# Mutating an antibody Fv against a Bacillaceae HNH domain-containing protein

Target, an HNH domain-containing protein from Bacillaceae: MAAIPKPNHKRRVPKRVNRGKFNKETREKVNDRDRGLCQQCGQVGTEVHHVMFKSRGGRGVFTNALTLCNGCHIQVHKDNELADYWIDVYTDRYGPNFYKDEWDLR

Starting Fv, with heavy (HC) and light (LC) chains each numbered sequentially: VH: EVQLLESGGGLVQPGGSLRLSCAASGLNSKYANSTWVRQAPGKGLEWVSGINGFGGSTYYADSVKGRFTISRDNSKNTLYLQMNSLRAEDTAVYYCAKSYEPWGGLRYWGQGTLVTVSS VL: DIQMTQSPSSLSASVGDRVTITCRSSQGISSFLAWYQQKPEKAPQSLIYAADSLESGVPSRFSGSGSGTDFTLTISNLQPEDFATYYCQQNYSYPFTFGGGTKVEIK

This is the structural model for those sequences.
Amino acid sequence: MAAIPKPNHKRRVPKRVNRGKFNKETREKVNDRDRGLCQQCGQVGTEVHHVMFKSRGGRGVFTNALTLCNGCHIQVHKDNELADYWIDVYTDRYGPNFYKDEWDLR
Amino acid sequence: EVQLLESGGGLVQPGGSLRLSCAASGLNSKYANSTWVRQAPGKGLEWVSGINGFGGSTYYADSVKGRFTISRDNSKNTLYLQMNSLRAEDTAVYYCAKSYEPWGGLRYWGQGTLVTVSS
Amino acid sequence: DIQMTQSPSSLSASVGDRVTITCRSSQGISSFLAWYQQKPEKAPQSLIYAADSLESGVPSRFSGSGSGTDFTLTISNLQPEDFATYYCQQNYSYPFTFGGGTKVEIK
């Protein structure tokens, strides 16, 4: 049997890859940036929040990630003003495409 | 577009009082970490006071503690600095500055308002 | 309080030069250090946050480095618009103290 070499395509999007997930490397970078603390209340951070929600096209990229505790994470999902606040912050910090990955921008 | 506009500066005698205001637009100050920074003529920058966006905890430099009070009115999107018992060494341009993220530093600055404390 | 010591207090350089400004904290501050540029008669502007991250719109000739206690701002290929005073600031713990400033003069 002739083995077909896997394509050497860094940055190719496999159909099976969940582009909304934060991988381990991204979670570690976010934890270092955020000091392991909830960025709203200052308690221990336990969740990595998608600033642009996954349901709205938010990807698992560092520039879409925010450390929150469980209570603040629940709050941001229930309070549109607060969710929009963080979108505005990240838009100003990282630009209008902050939640997109390289495949969105190709 | 975020804009910060300070007001309330002026000439005041030692022992007097002033209230500085910082009106924000393009930014909901309810959640922003807000800061007053001053600069005496010909001198460097000095951090004066801050208020956290979440929780509203307040902090002061030792040089102003007990004399200055930082506060905010979220309905007016406005930050305040009440300055009492003013001294000659309080003479400076006072800047309003704001940040959202603890890692981000002071990203937004107003143009400053001059406070002169002189007999 | 954390003291921030900047050096030099001033320097003169020519357009095209590479200049280096240092900032030292009196205790460890991890990477919680920012750099600001202030031109005469103007408010400061943020250049670098988190020790080495450029603010949006800041030219790539600016760079920051360091962690812990020793930090550096470097301007490669100095331009006339870079004539200004530069300040570091730690945002690790209150009060968020500034360095004394470095005035960069163009010859």

All structures and binding effects described here were computed by a prediction model, not measured in a laboratory.

## Trial 1: HC E101->Q

HC E101, in CDR-H3, touched target V89 and formed a salt bridge with target R93. Removing its charge left predicted binding essentially unchanged, and the parent sequence was kept. Glutamine lay against target Q39 instead, while LC Y49 gained a hydrogen bond to R93. The salt bridge appeared dispensable.

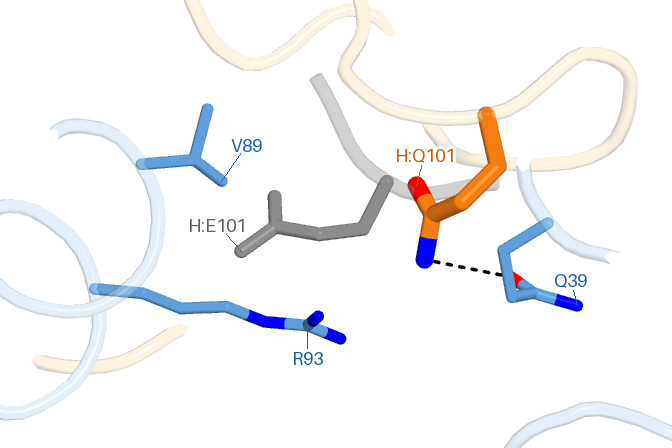
HC E101->Q with Q39, V89 and R93, showing the old side chain in gray, the new in orange and target residues in blue. Dashes in these pictures mark polar contacts in a single prediction; the text counts only contacts that most of the models share.

## Trial 2: LC Y92->Q

LC Y92, in CDR-L3, made a backbone hydrogen bond with target R35. With glutamine there, predicted affinity was about the same, so the mutation was dropped. The new residue had no lasting target contact, suggesting that this position contributed little.

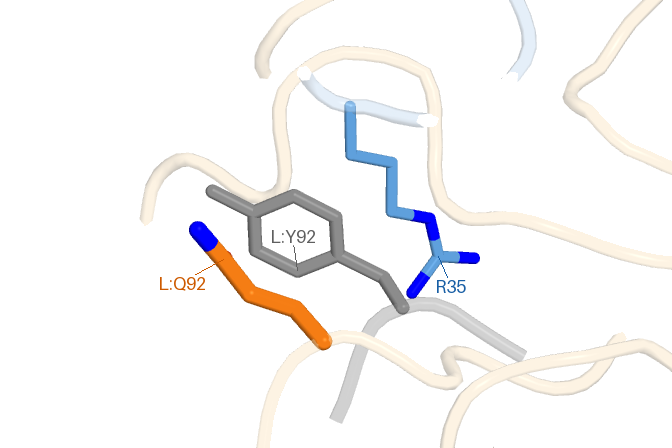
LC Y92->Q with target R35.

## Trial 3: HC G104->F

HC G104, in CDR-H3, only grazed target R93. The phenylalanine variant came out far behind in the prediction and could not be placed reliably on the target. The ring may have lacked room, or the loop may have needed glycine's flexibility.

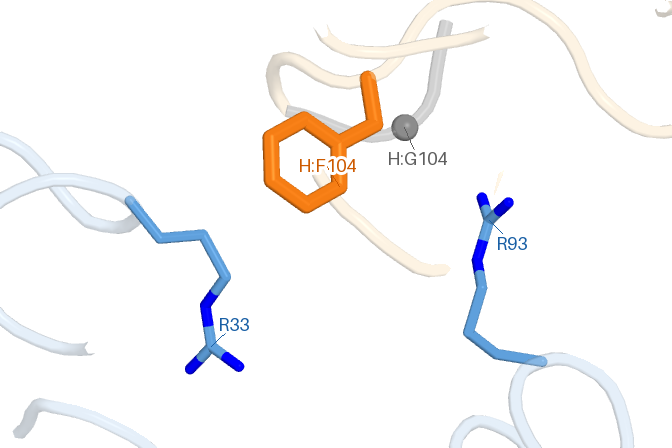
HC G104->F overlaid on the parent pose, with target R33 and R93.

## Trial 4: HC R107->E

HC R107, in CDR-H3, formed a salt bridge with target D92, hydrogen-bonded to its backbone and also lay against the like-charged target R93. Reversing the charge sharply reduced predicted binding. No dependable complex emerged, probably because attraction to D92 had become repulsion.

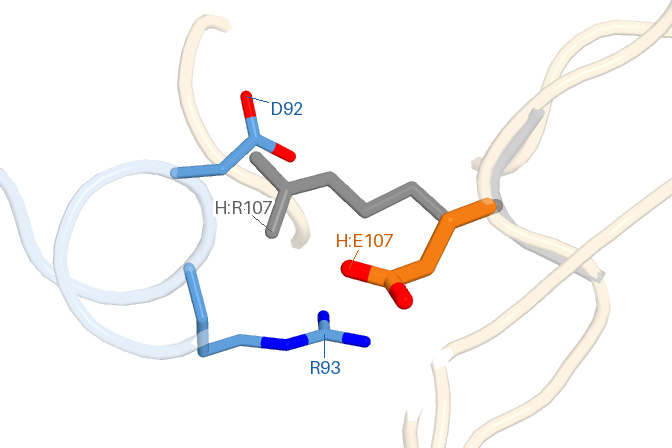
HC R107->E overlaid on the parent pose, with target D92 and R93.

## Trial 5: HC E101->H

Histidine replaced the glutamate that contacted target V89 and R93. The variant came out level with the parent sequence in the prediction and was not retained. HC H101 rested against target Q39 and hydrogen-bonded to it. As with glutamine, a neighboring polar partner seemed an adequate substitute for the salt bridge.

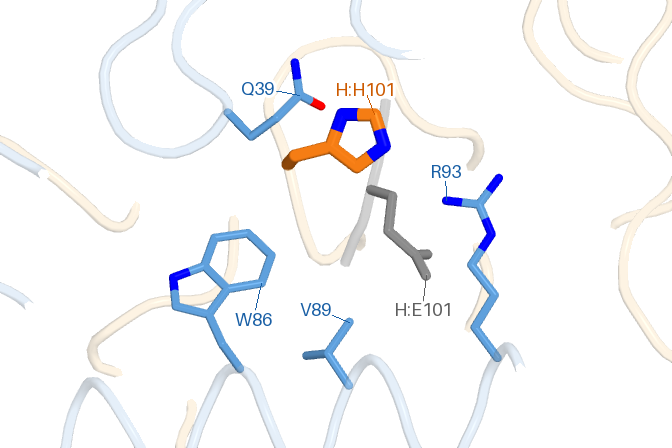
HC E101->H with target Q39, W86, V89 and R93.

## Trial 6: LC Y92->N

The tyrosine with the backbone hydrogen bond to target R35 was changed to a shorter amide, asparagine. Predicted binding was again unchanged, and the parent sequence stood. LC N92 made no steady target contact, reinforcing the inference that neither the ring nor that bond was needed.

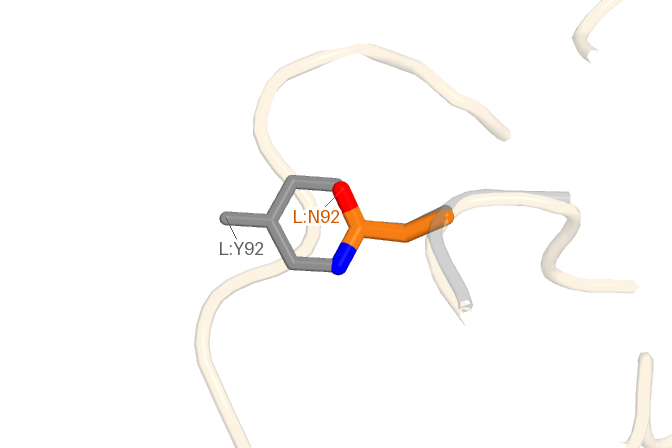
LC Y92->N, with the old binder overlaid on the new pose and no target residue near enough to draw.

## Trial 7: HC Y31->M

HC Y31, in CDR-H1, lay against L82 and Y85 on a target helix and made a backbone hydrogen bond with Y85. The methionine variant was a poorer predicted binder, and its placement was uncertain. A flexible side chain presumably covered this hydrophobic patch less well than a flat ring.

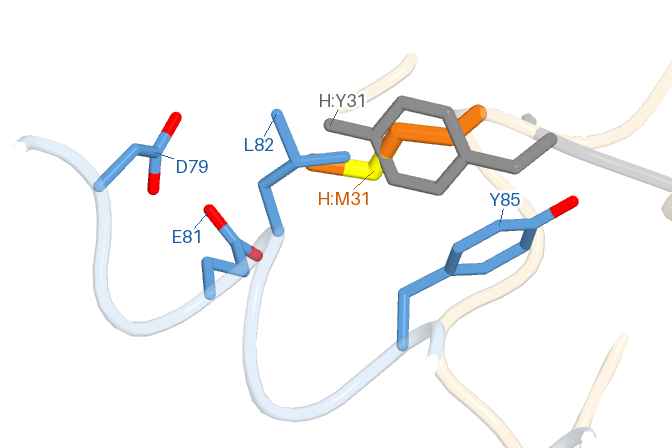
HC Y31->M with target D79, E81, L82 and Y85.

## Trial 8: HC R107->D

Aspartate took the place of the arginine paired with target D92. The variant fell far behind in the prediction, with no trustworthy binding arrangement. Two acids of different length had now given the same result, pointing to charge as the likely cause.

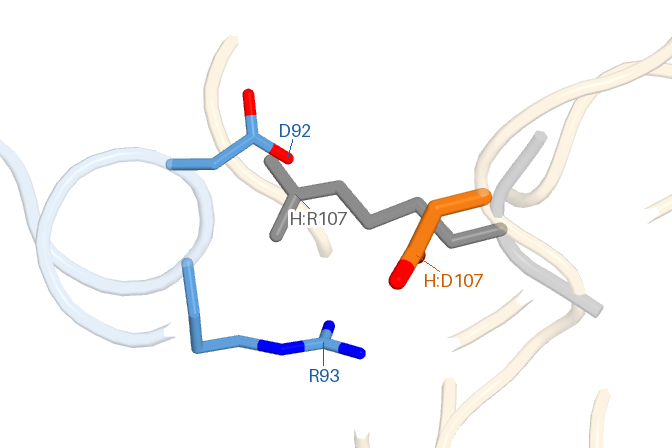
HC R107->D overlaid on the parent pose, with target D92 and R93.

## Trial 9: HC G104->D

The glycine at the edge of target R93 was exchanged for aspartate. Predicted affinity was lower, and the model could not settle on a pose. Even a small side chain complementary to R93 was unfavorable, consistent with a need for glycine itself.

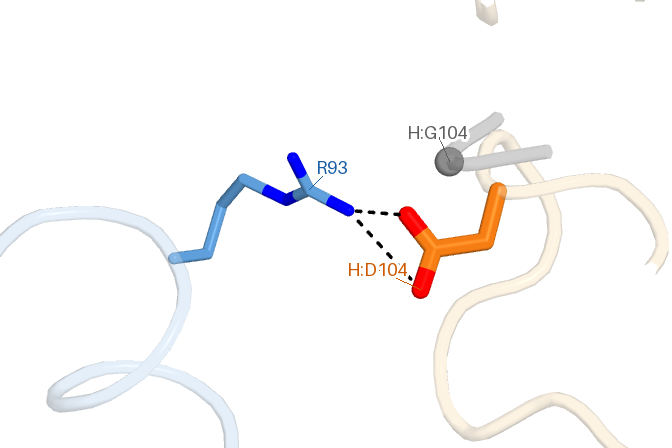
HC G104->D with target R93.

## Trial 10: HC R107->K

Lysine replaced the arginine that contacted target D92 and R93. Predicted binding held steady, and the parent sequence remained. HC K107 kept the salt bridge with D92 but not arginine's other contacts. Set beside the acidic variants, this suggested that positive charge was the main requirement.

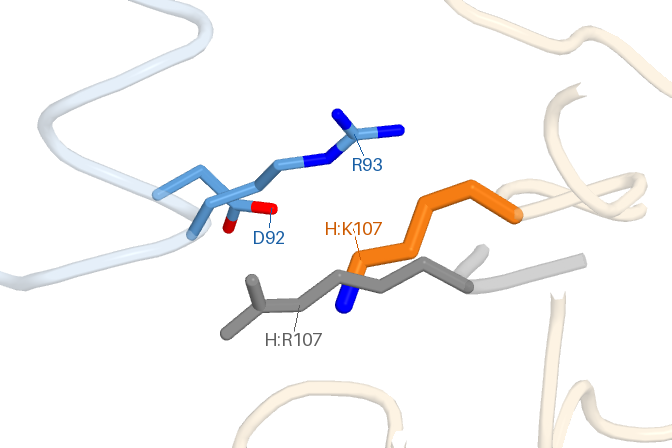
HC R107->K with target D92 and R93.

## Trial 11: LC Y49->R

LC Y49, a framework residue, rested against target R93. The arginine variant came out far ahead in the prediction and became the parent sequence.

LC R49 still lay against R93, despite their like charges. HC F54 exchanged target W86 for Q75, HC Y31 hydrogen-bonded to target D79, and HC Y100 made a backbone hydrogen bond with target Y85, while HC Y108 lost its bond to target D92. The binder may have settled differently, but several of these shifts had also occurred in neutral trials, so the contacts did not explain the gain.

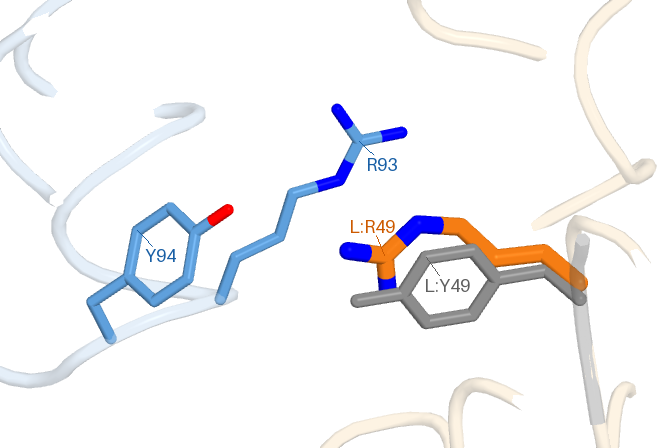
LC Y49->R, with the old binder overlaid on the new pose, beside target R93 and Y94.

## Trial 12: HC W103->Y

HC W103, in CDR-H3, now covered L37, C38, Q39 and G42 in a target loop. Tyrosine made no clear difference to predicted affinity and was not adopted. It touched only G42, while neighboring HC P102 reached target C41, perhaps offsetting the smaller ring's lost contacts.

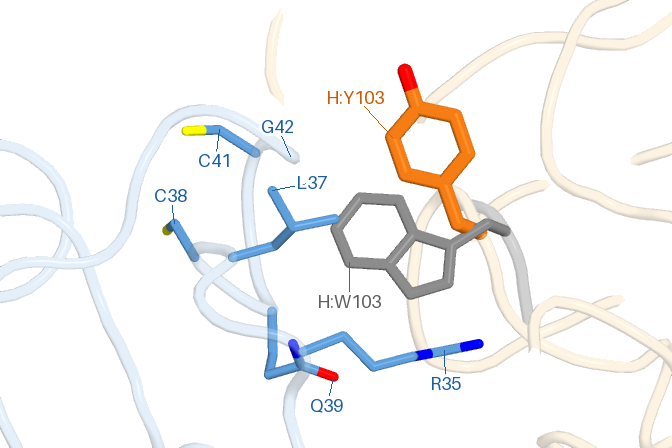
HC W103->Y with target R35, L37, C38, Q39, C41 and G42.

## Trial 13: HC G105->S

HC G105, in CDR-H3, had no persistent contact with the target. Serine improved predicted binding, and this variant became the parent sequence. It did not touch the target steadily either, although HC P102 gained contact with target C41. That contact had brought no net benefit in trial 12, so serine may instead have helped by restricting the loop's flexibility.

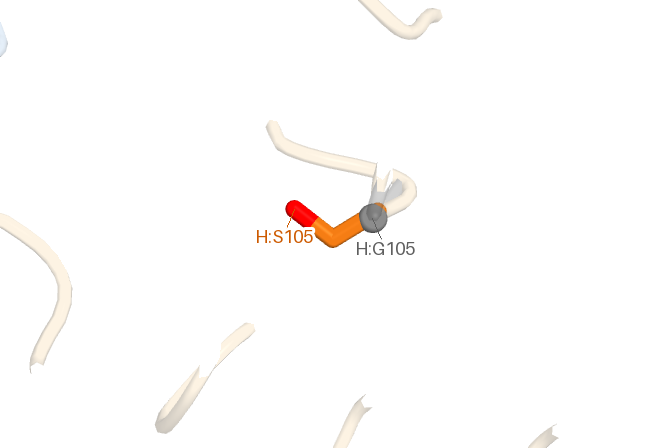
HC G105->S, with no target residue near enough to draw.

## Trial 14: HC G104->D

Aspartate was tried in the updated parent sequence, where HC G104 had no steady target contact. The modelled interface deteriorated. HC D104 did form a salt bridge with target R93, and HC Y31 bonded to target E81, but HC F54 lost target Q75 and HC P102 lost target C41. Replacing this glycine probably disturbed the loop more than the ion pair could repay.

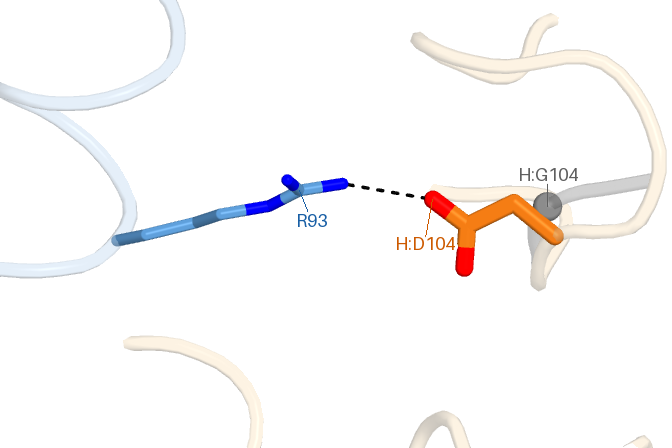
HC G104->D with target R93.

## Trial 15: LC F32->D

LC F32, in CDR-L1, lay against target R35 and L37. The aspartate variant was a much poorer predicted binder, with no reliable position on the target. Although an acid could in principle pair with R35, it could not supply the nonpolar surface that probably suited L37 and the arginine's hydrocarbon stem.

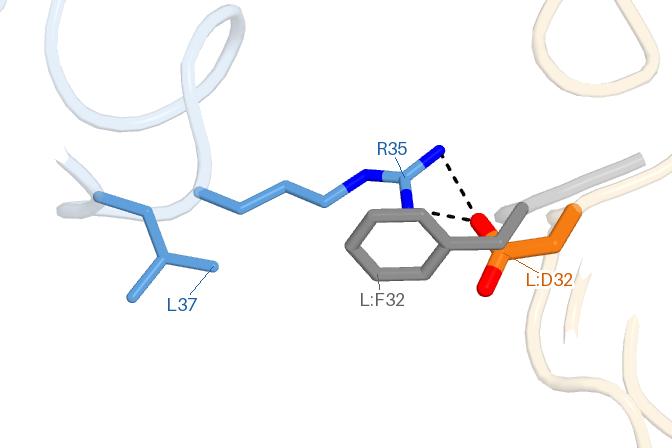
LC F32->D with target R35 and L37.

## Trial 16: HC W103->Y

Tyrosine was tested again, now with HC S105 present and the tryptophan touching target L37, Q39 and G42. Predicted affinity was higher, and the variant became the parent sequence. HC Y103 gave up Q39 but held both G42 and L37, the latter having been lost in trial 12. Serine may have shaped the loop to suit the smaller ring, illustrating how a mutation's effect can depend on its neighbors.

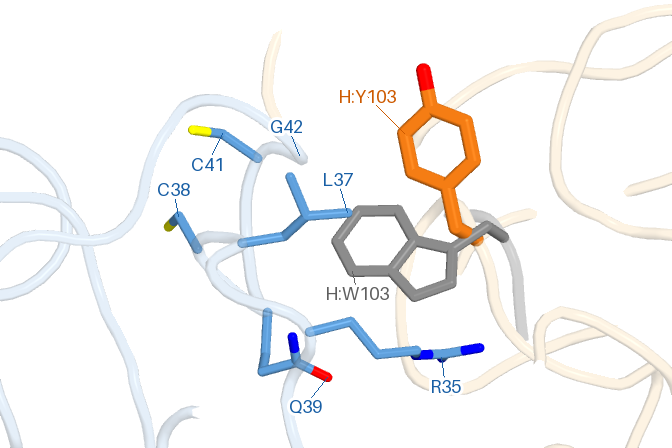
HC W103->Y with target R35, L37, C38, Q39, C41 and G42.

## Trial 17: HC Y100->E

HC Y100, in CDR-H3, touched target V89 and D92, hydrogen-bonded to D92 and made a backbone hydrogen bond with target Y85. With glutamate, the modelled interface deteriorated greatly, and the parent sequence was kept. The Y85 bond and V89 contact survived, but a negative charge now faced D92, which also lost its bond to LC S56. Repulsion and loss of the ring probably outweighed new bonds from HC N28 and Y31 to target E81.

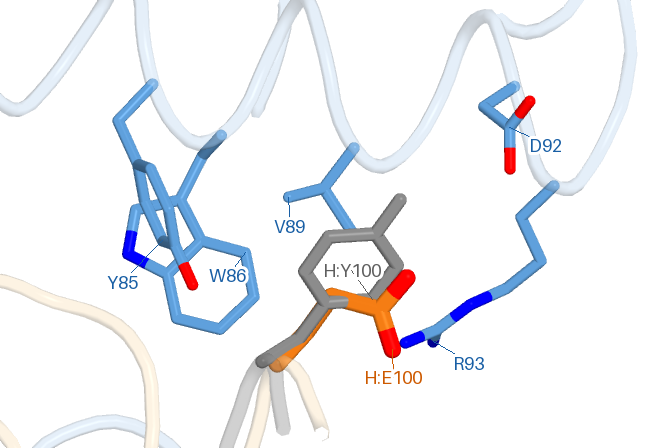
HC Y100->E with target Y85, W86, V89, D92 and R93.

## The final design

The best design carried LC Y49->R + HC G105->S + HC W103->Y. It came out far ahead of the starting Fv in the prediction, with a confidently modelled interface.

Final sequence: VH: EVQLLESGGGLVQPGGSLRLSCAASGLNSKYANSTWVRQAPGKGLEWVSGINGFGGSTYYADSVKGRFTISRDNSKNTLYLQMNSLRAEDTAVYYCAKSYEPYGSLRYWGQGTLVTVSS VL: DIQMTQSPSSLSASVGDRVTITCRSSQGISSFLAWYQQKPEKAPQSLIRAADSLESGVPSRFSGSGSGTDFTLTISNLQPEDFATYYCQQNYSYPFTFGGGTKVEIK

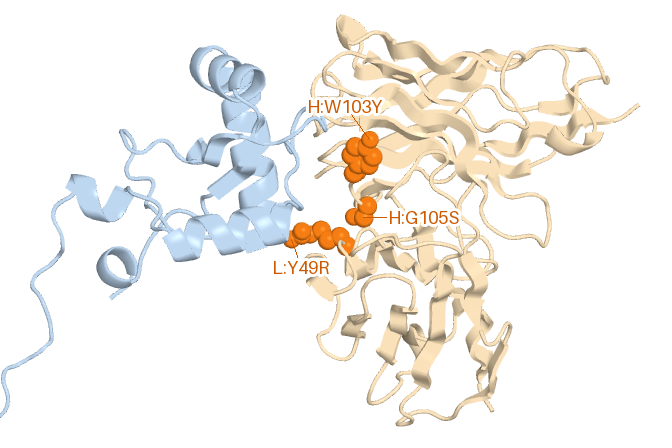
The final complex, with the target in pale blue, the binder in pale orange and the mutated side chains as orange spheres.

## What the predictions favored

Along the target's helical face, the predictions favored aromatic side chains: HC Y31 against L82 and Y85, and HC Y100 against V89 and D92. Target D92 called for a positive partner at HC 107, either arginine or lysine. Beside target R93, arginine at LC 49 gave the largest predicted gain, for reasons that remained unclear.

The target loop from R35 to G42 was also met by rings, notably LC F32 and HC Y103, with HC P102 and F54 alongside. Within CDR-H3, the preferred combination was glycine at 104, serine at 105 and, once that serine was present, tyrosine at 103. HC 101 and LC 92 tolerated the polar replacements tried.

The changes to avoid were acids facing target D92, loss of the ring at HC 31 or LC 32, and added side chains at HC 104, even one that formed a salt bridge.